# An antibody Fv against a mycobacterial addiction module antitoxin

The target is an addiction module antitoxin from Mycobacteriaceae.

Target sequence: MARVQLTDDAKDDIRGLDGSVRTRVLKDLKKLEVSPSQRGDPLGSRNSGNLTGLRKLYVGPNKGYRAVFAAEGDDLAVVMVVAARADAECYEMAVARLTLMSDQNQQSEMVGLLRSIMGH

Starting Fv, numbered sequentially along its heavy (H:) and light (L:) chains: VH: QITLKESGPTLVKPTQTLTLTCTFSGFSLSTFEVAVSWIRQPPGKALEWLALIRWNDKKFNNPSLKSRLTVTKDTSKNQVVLTMTNMDPVDTATYYCARDVSSRVFGYWGQGTLVTVSS VL: DIQMTQSPSSLSTSVGDRVTITCRASQGLDFFLAWYQQKPGKAPKLLIYEANKLHSGVASRFSGSGSGTDFTFTISSLQPEDVATYFCQQEGSIPPTFGQGTKLEIK

Co-folded model of the target and the binder:
């Protein structure tokens, strides 16, 4: 089983949802415990950058939301963004959140995976 | 080793503005997902969260005190500053700064500073 | 604001006993709940977060469980140094809010 971790920004996204939606989103994110690198679809970019390690999963009631995540094999999934499916900006949200990482003194598997997405 | 320490006046008169400084070491406010909060505890009462500032400059204030609170940071000095206007005797409390370990979860605390508001 | 109600307000028990404290939220929190210990004259100490995650350096006799609105904090075998007040705190909405505390004493 993979460990599923949420960034603080992703937790805030989830906290902003209505209670029943939030509960369903959290339940759907448990799917990432199994083969996270094979779940969802690659997250494409508009000609503004390349984050080829990011994936998306549709979650929530009527699959109305997207979770943007990174996976390291079958061991770790890190969810970075949860946004309404109609919101076209989830890629840009992920880029903005990664870009605001500047210097990391913290040694964690989450930071390591996210740094690898930024670094090439 | 992460440490935080509150400093500022311990006695304030009603209507005055309180300014408290949190000075910390063992981490930087530019570190991914770090936030510093201000939390107070009136004598014998429950803790009350006041405000936070995150590594990415995002800020939140307790809505019940929103117009009275300003939180700022100086990353180069490892400091966060709380300003609270129009102090009243009911604001008498021990004031803490704290660093989170997860969003809105306070894992490292200063020793606190008692601020008394009286004429 | 989400109201947090703890039970009991105080508890007196013996070294070695199992201690159980409950916390109820006025709204569903999913797993967004933390537990703190506070000794007189000291800052709070984080024990548990996200309902059941043990904070680094915290003894394994402390545990948490529950989800939604009902949460339980447990000390599996009470030690003399565990005399303190214990608080729950919701992590789910702004402002984060704290329970009134449970004062734990040894007979």
């Amino acid at each position: 089983m993979a460990r599923v971790q949420l960034t603080d920004d992703a937790k805030d996204d989830i906290r902003g949802l209505d209670g029943s939606v939030r509960t369903r989103v959290l339940k759907d994110l448990k799917k990432l415990e199994v083969s996270p690198s094979q779940r969802g679809d690659p997250l494409g970019s508009r000609n503004s950058g390349n984050l080829t390690g990011l994936r998306k999963l549709y979650v929530g009631p009527n699959k109305g939301y997207r979770a943007v995540f990174a996976a390291e094999g079958d061991d770790l999934a890190v969810v970075m963004v949860v946004a309404a499916r109609a919101d076209a900006e989830c890629y840009e949200m992920a880029v903005a959140r990664l870009t605001l990482m500047s210097d990391q003194n913290q040694q964690s598997e989450m930071v390591g995976l996210l740094r690898s997405i930024m670094g090439h | 080793q992460i440490t935080l320490k509150e400093s500022g006046p311990t006695l304030v008169k009603p209507t005055q503005t309180l300014t408290l400084t949190c000075t910390f070491s063992g981490f930087s406010l530019s570190t991914f997902e770090v936030a510093v909060s201000w939390i107070r505890q009136p004598p014998g009462k429950a803790l009350e969260w006041l405000a936070l500032i995150r590594w990415n400059d995002k800020k939140f204030n307790n809505p019940s005190l929103k117009s009275r609170l300003t939180v700022t940071k100086d990353t180069s000095k490892n400091q966060v500053v709380l300003t609270m206007t129009n102090m009243d005797p009911v604001d008498t409390a021990t004031y803490y700064c704290a660093r989170d370990v997860s969003s809105r979860v306070f894992g490292y605390w200063g020793q606190g500073t008692l601020v008394t508001v009286s004429s | 604001d989400i109201q947090m109600t703890q039970s009991p307000s105080s508890l007196s028990t013996s070294v070695g006993d199992r201690v159980t404290i409950t916390c109820r939220a006025s709204q569903g929190l999913d797993f967004f709940l933390a537990w703190y210990q506070q000794k007189p004259g000291k800052a709070p100490k984080l024990l548990i977060y996200e309902a059941n995650k043990l904070h680094s350096g915290v003894a394994s006799r402390f545990s948490g469980s529950g989800s939604g609105t009902d949460f339980t904090f447990t000390i599996s075998s009470l030690q003399p140094e565990d005399v303190a007040t214990y608080f729950c705190q919701q992590e789910g909405s702004i402002p984060p809010t704290f329970g009134q505390g449970t004062k734990l004493e040894i007979k």

All structures and binding effects described here are computed predictions, not measurements.

## Heavy-chain charges and the CDR-L1 loop

Trial 1 combines H:Phe32 to Tyr, H:Arg104 to Gln, L:Asp30 to Trp and L:Phe32 to Trp. For this variant, binding probably deteriorates sharply relative to the parent sequence, meaning the best design so far. In the parent, H:Phe32 rests against a largely hydrophobic patch that includes target Met101, Val111 and Leu114, and L:Phe32 lies against target Arg15. H:Arg104 and L:Asp30 form salt bridges with target Asp12 and Arg22, respectively. Removing both charges is plausibly costly, but the variant cannot be placed reliably on the target, and no single mutation can be blamed.

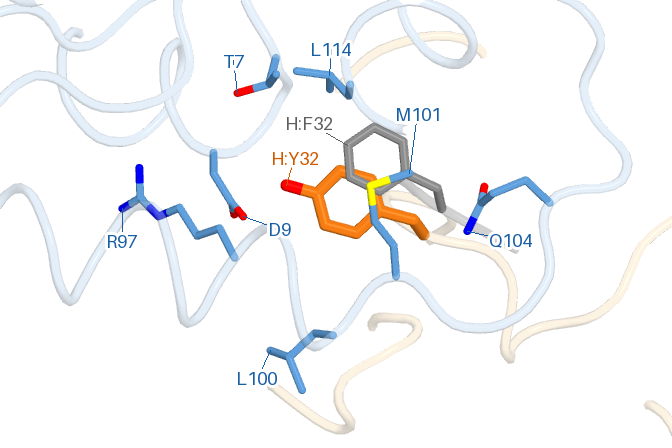
H:Phe32 to Tyr is overlaid on the parent pose, with the old side chain gray, the new one orange and target residues, including Leu100, Met101 and Leu114, blue. The close-ups each come from a single predicted structure, whose polar contacts are dashed; the discussion ignores those that don't recur across predictions.

In trial 2, H:Glu33 to Asp is predicted to reduce affinity greatly compared with the parent sequence. The glutamate contacts target Thr7 and Asp8 and hydrogen-bonds to the Asp8 backbone, despite their like charges. Aspartate is one methylene shorter and may keep the repulsion while missing the bond, although there is no dependable model of its contacts.

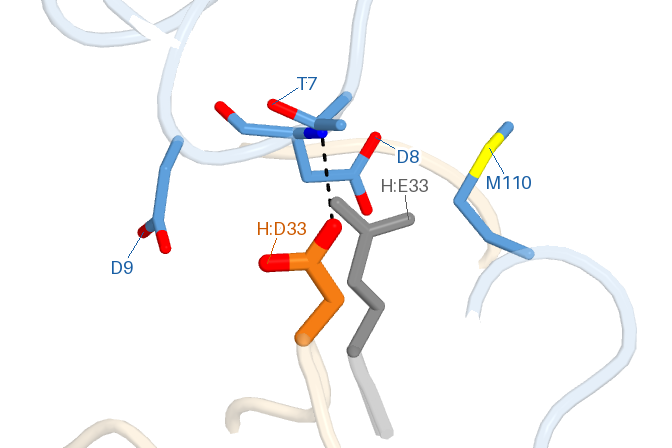
H:Glu33 to Asp is shown with target Thr7, Asp8 and Asp9.

Trial 3 brings H:Arg54 to Gln, H:Arg104 to Asn, L:Phe31 to Trp and L:Glu91 to His, giving a much weaker predicted hit than the parent sequence. Both binder arginines originally pair with target Asp12, and H:Arg54 also reaches target Asp9. Neutral amides cannot replace these salt bridges. The light-chain mutations alter residues that meet target Leu26 and Arg15 and may contribute too, but no clear binding mode emerges.

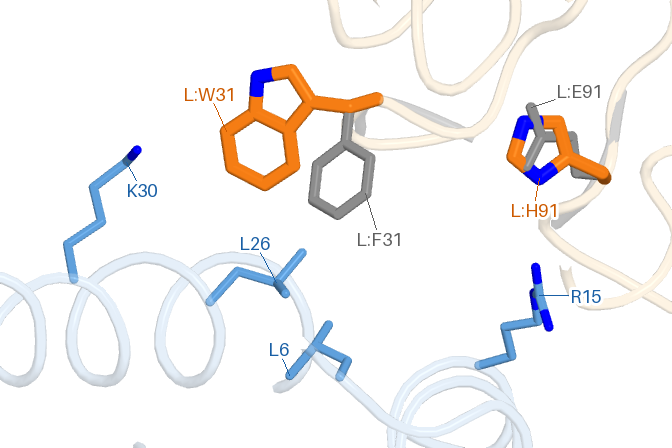
L:Phe31 to Trp and L:Glu91 to His are overlaid on the parent pose near target Leu6, Arg15, Leu26 and Lys30.

Carrying L:Phe31 to Val in trial 4, the Fv is probably a far weaker binder than the parent sequence. The phenyl ring leans on target Leu26. Valine is also hydrophobic but may be too short to reach it, a tentative reading because the variant's placement is uncertain. The starting design remains the parent.

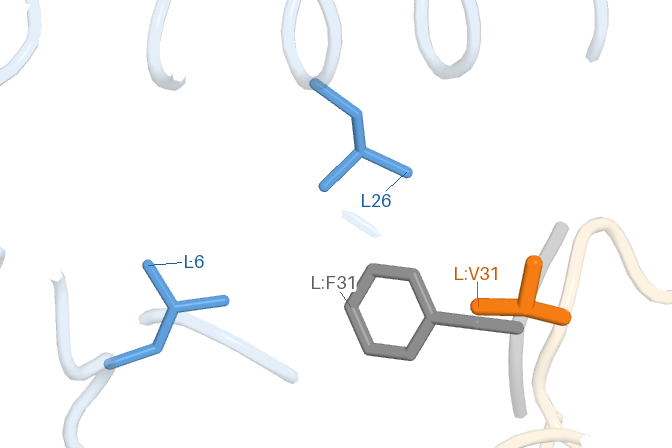
L:Phe31 to Val is shown beside target Leu6 and Leu26.

## The CDR3 loops around target Arg15 and Asp8

Trial 5 introduces L:Gly92 to Leu, and the Fv ends up a stronger predicted binder. Glycine only grazes target Arg15, whereas leucine settles against both Arg15 and Arg22. Nearby, L:Asp30 gains packing with target Thr23. An arginine's methylene groups offer nonpolar surface, which the leucine probably exploits. The mutation joins the parent sequence.

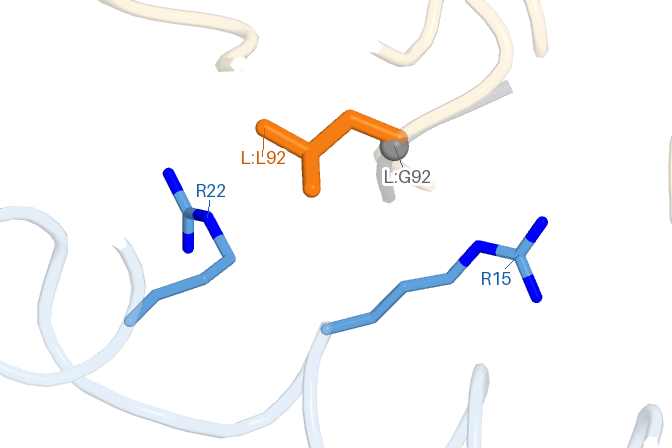
L:Gly92 to Leu is shown with target Arg15 and Arg22.

With H:Ser103 to Trp in trial 6, the Fv is expected to bind much more weakly than the new parent. The serine hydroxyl hydrogen-bonds to target Arg15. Tryptophan spreads across target Asp8, Asp12 and Arg15, but its only remaining hydrogen bond is a backbone one to Arg15. H:Arg54 also loses its salt bridge to target Asp12, and L:Asp30 its packing with target Thr23. The added bulk apparently disrupts a polar network.

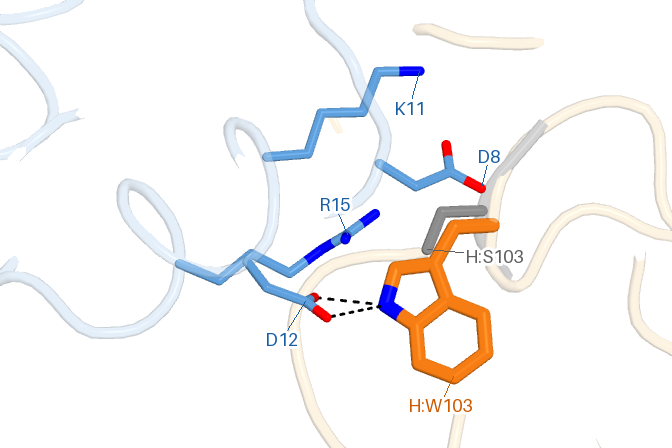
H:Ser103 to Trp is shown among target Asp8, Lys11, Asp12 and Arg15.

For the H:Asp100 to Thr variant of trial 7, binding probably improves. The aspartate sits near target Asp8, another negative charge, while threonine makes no persistent target contact. Relief of repulsion is the likely benefit, outweighing a lost backbone hydrogen bond between H:Ser103 and target Arg15. H:Thr100 is carried forward alongside L:Leu92.

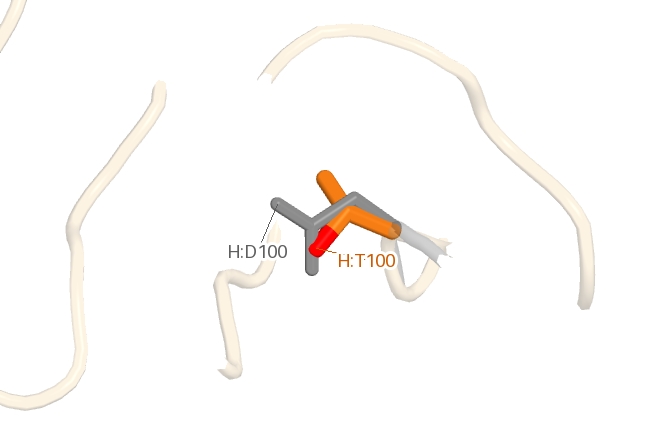
H:Asp100 to Thr is shown with no target residue close enough to draw.

In trial 8, H:Arg99 to Leu, H:Ser103 to Gly, L:Gly28 to Lys and L:Phe32 to Leu are together predicted to reduce affinity steeply from that of the parent sequence. H:Gly103 lacks the hydroxyl that bonds to target Arg15, and L:Leu32 merely brushes that arginine, where phenylalanine covers both it and target Ile14. L:Lys28 keeps the backbone bond to target Arg22, and neither residue at H:99 steadily touches the target. Thinner contact around target Arg15 is a reasonable explanation, though the individual effects are unresolved.

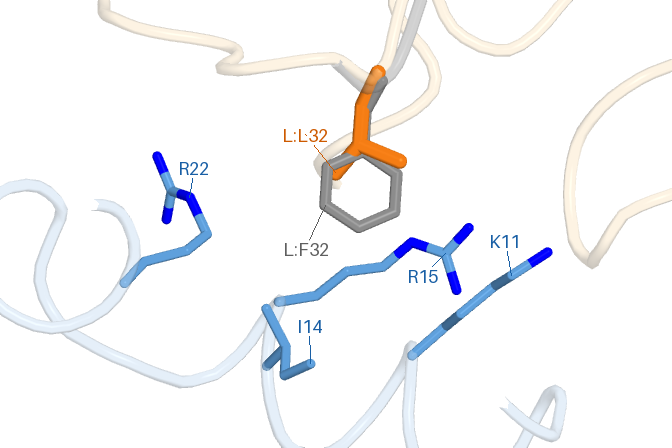
L:Phe32 to Leu is shown with target Lys11, Ile14, Arg15 and Arg22.

Trial 9, H:Ser103 to Gln, yields a weaker predicted hit than the parent sequence. Glutamine still lies against target Asp8 but hydrogen-bonds to Asp12 instead of Arg15, and H:Trp55 loses its packing with target Met101. Tryptophan, glycine and glutamine all forfeit serine's side-chain bond to target Arg15, which suggests that this bond matters.

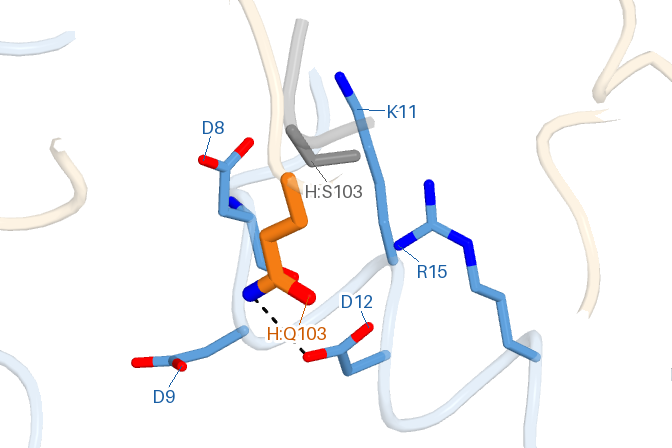
H:Ser103 to Gln is shown near target Asp8, Asp12 and Arg15.

## The CDR-H2 and CDR-H1 loops

Trial 10 changes H:Arg54 to Leu, and modelled affinity decreases sharply. Arginine bridges target Asp9 and Asp12, whereas leucine finds no lasting partner. This isolates a position altered in trial 3 and suggests that the acidic stretch of the target helix needs a long, positively charged side chain opposite it.

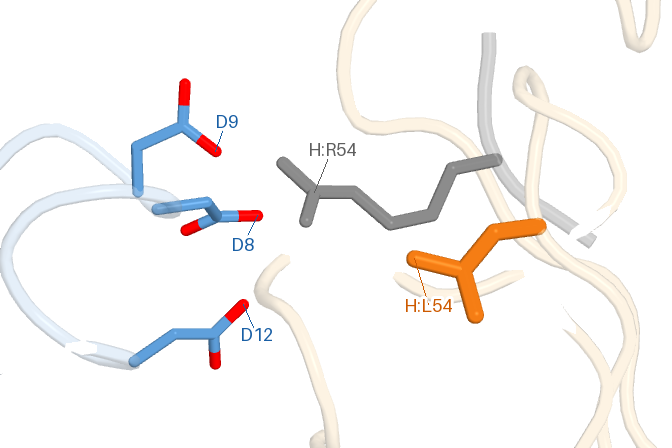
H:Arg54 to Leu is shown with target Asp8, Asp9 and Asp12.

Carrying H:Ser30 to Asn in trial 11, the Fv probably binds about as well as the parent sequence. Serine skims target Asp103 and Gln104, and asparagine skims only Gln104. Exchanging small polar residues at so light a contact seems to matter little, and serine stays.

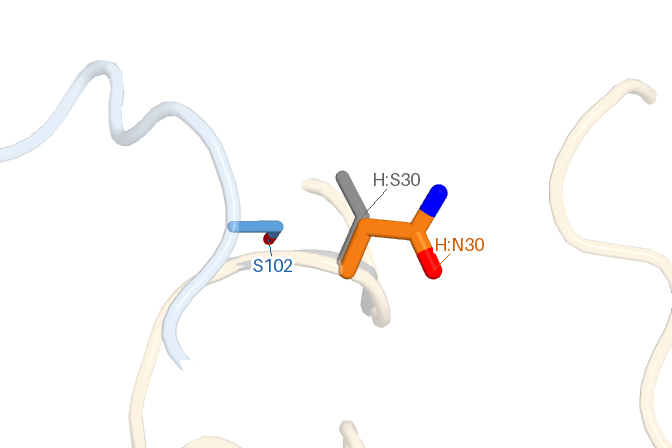
H:Ser30 to Asn is shown near target Ser102.

With H:Ser30 to Pro in trial 12, predicted binding ends up much like the parent's. The faint contact shifts to target Ser102. This position apparently tolerates even proline's constrained backbone, but the mutation brings no clear advantage and is not retained.

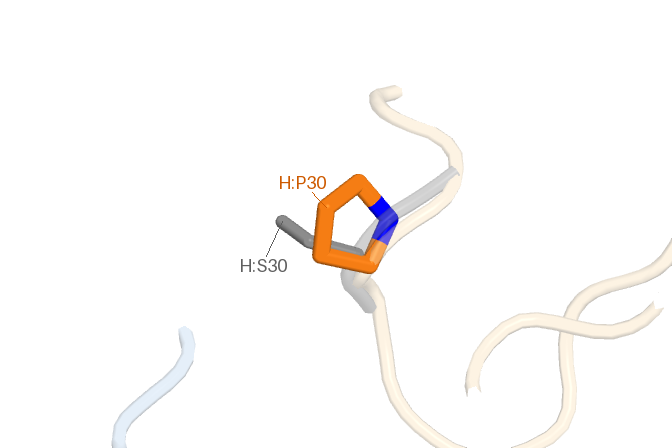
H:Ser30 to Pro is shown with no target residue within drawing range.

## The light chain between target Lys11 and Leu26

For trial 13, which reverts L:Leu92 to Gly, binding probably deteriorates greatly. Packing against target Arg15 and Arg22 shrinks to a glancing contact with Arg15, and a regained backbone bond from H:Ser103 to target Asp8 does not compensate. The reversion supports the reading of trial 5, now with H:Thr100 present.

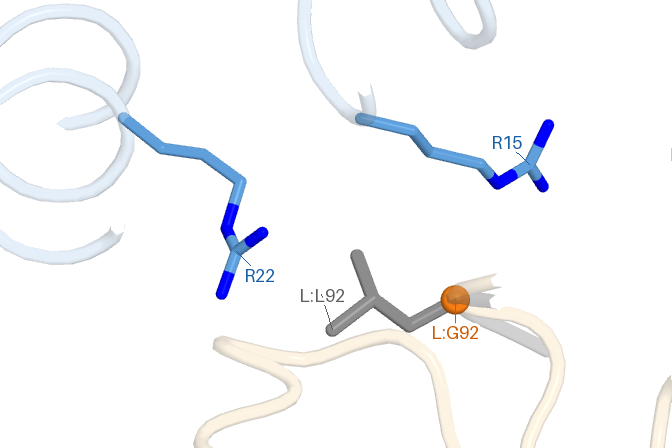
L:Leu92 to Gly is shown beside target Arg15 and Arg22.

In trial 14, L:Phe31 to Met, L:Ala51 to Val, L:Glu91 to Asp and L:Pro96 to Leu are together predicted to enhance affinity over the parent sequence. Long, flexible methionine keeps contact with target Leu26 and adds Leu6 and Lys11. L:Asp91 retains the backbone bond to target Arg15 and adds a salt bridge to it. Positions L:51 and L:96 make no steady target contact before or after. Meanwhile, H:Arg54 loses its bridge to target Asp9, and H:Ser103 its packing with target Asp8. The new contacts could explain the gain, but no mutation is tested alone. All four enter the parent sequence.

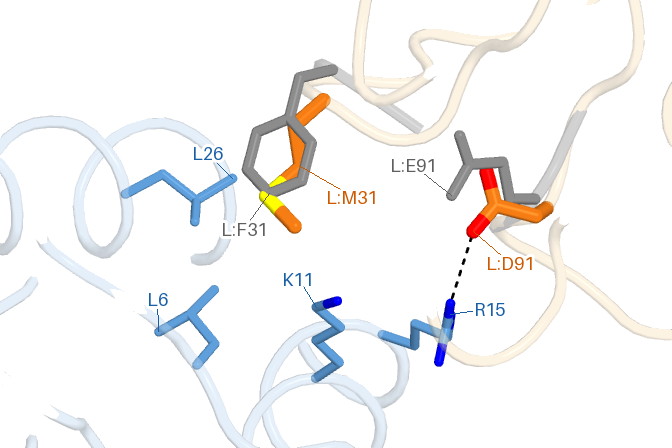
L:Phe31 to Met and L:Glu91 to Asp are shown with target Leu6, Lys11, Arg15 and Leu26.

Trial 15 combines H:Arg104 to Glu, L:Met31 to Phe, L:Asp91 to Tyr and L:Leu92 to Gly, giving a far weaker computed hit than the parent sequence. H:Glu104 pairs with target Arg15 but now faces Asp12 with a like charge. L:Phe31 reaches only target Leu26, L:Tyr91 loses the salt bridge to target Arg15, and L:Gly92 trades leucine's packing for a backbone bond to target Arg22. Contacts also shift elsewhere, including a new bridge from H:Arg54 to target Asp8, so the loss cannot be assigned to one site.

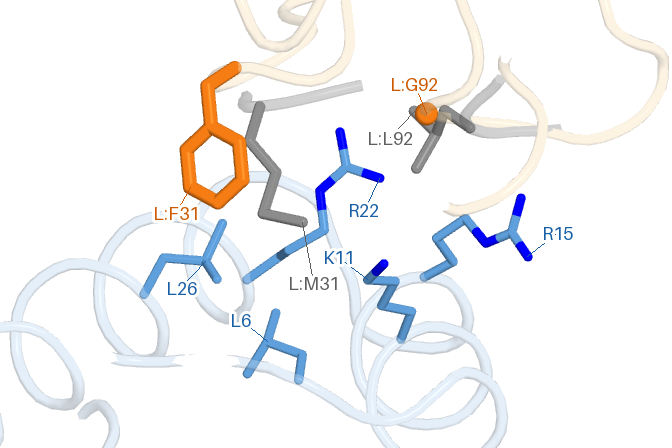
L:Met31 to Phe and L:Leu92 to Gly are shown with target Leu6, Lys11, Arg15, Arg22 and Leu26.

## The interface as a whole

The best design is that of trial 14, predicted to bind far better than the starting Fv. It carries H:Asp100 to Thr, L:Phe31 to Met, L:Ala51 to Val, L:Glu91 to Asp, L:Gly92 to Leu and L:Pro96 to Leu.

Final sequence: VH: QITLKESGPTLVKPTQTLTLTCTFSGFSLSTFEVAVSWIRQPPGKALEWLALIRWNDKKFNNPSLKSRLTVTKDTSKNQVVLTMTNMDPVDTATYYCARTVSSRVFGYWGQGTLVTVSS VL: DIQMTQSPSSLSTSVGDRVTITCRASQGLDMFLAWYQQKPGKAPKLLIYEVNKLHSGVASRFSGSGSGTDFTFTISSLQPEDVATYFCQQDLSIPLTFGQGTKLEIK

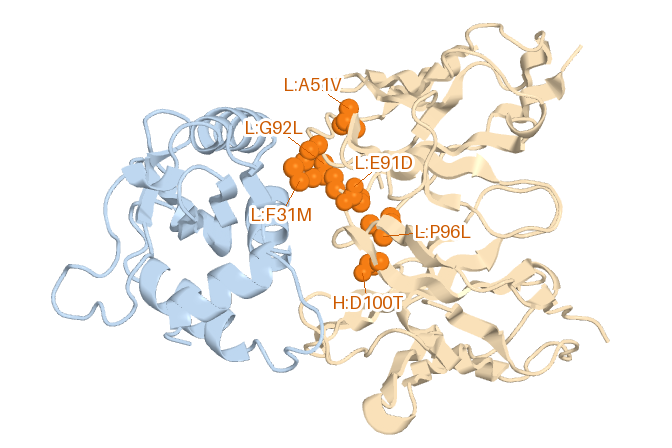
The final complex shows the target in pale blue, the binder in pale orange and the mutated side chains as orange spheres.

The predictions favor a binder that surrounds target Arg15 with a small hydroxyl side chain at H:103, an aromatic ring at L:32, a leucine at L:92 and, less certainly, a short carboxylate at L:91. They favor complementary charges nearby, with H:Arg54 and H:Arg104 facing target Asp12, L:Asp30 facing target Arg22 and L:Glu50 facing target Lys11. Reach appears to matter too, with glutamate preferred at H:33 and a long hydrophobic side chain at L:31. H:Phe32 and H:Trp55 cover the nonpolar patch around target Met101, though neither is tested alone, while H:30 tolerates change.

The predictions argue against an acid at H:100, a bulky residue at H:103, shortened side chains at H:33, L:31 or L:92, and loss of positive charge opposite target Asp12.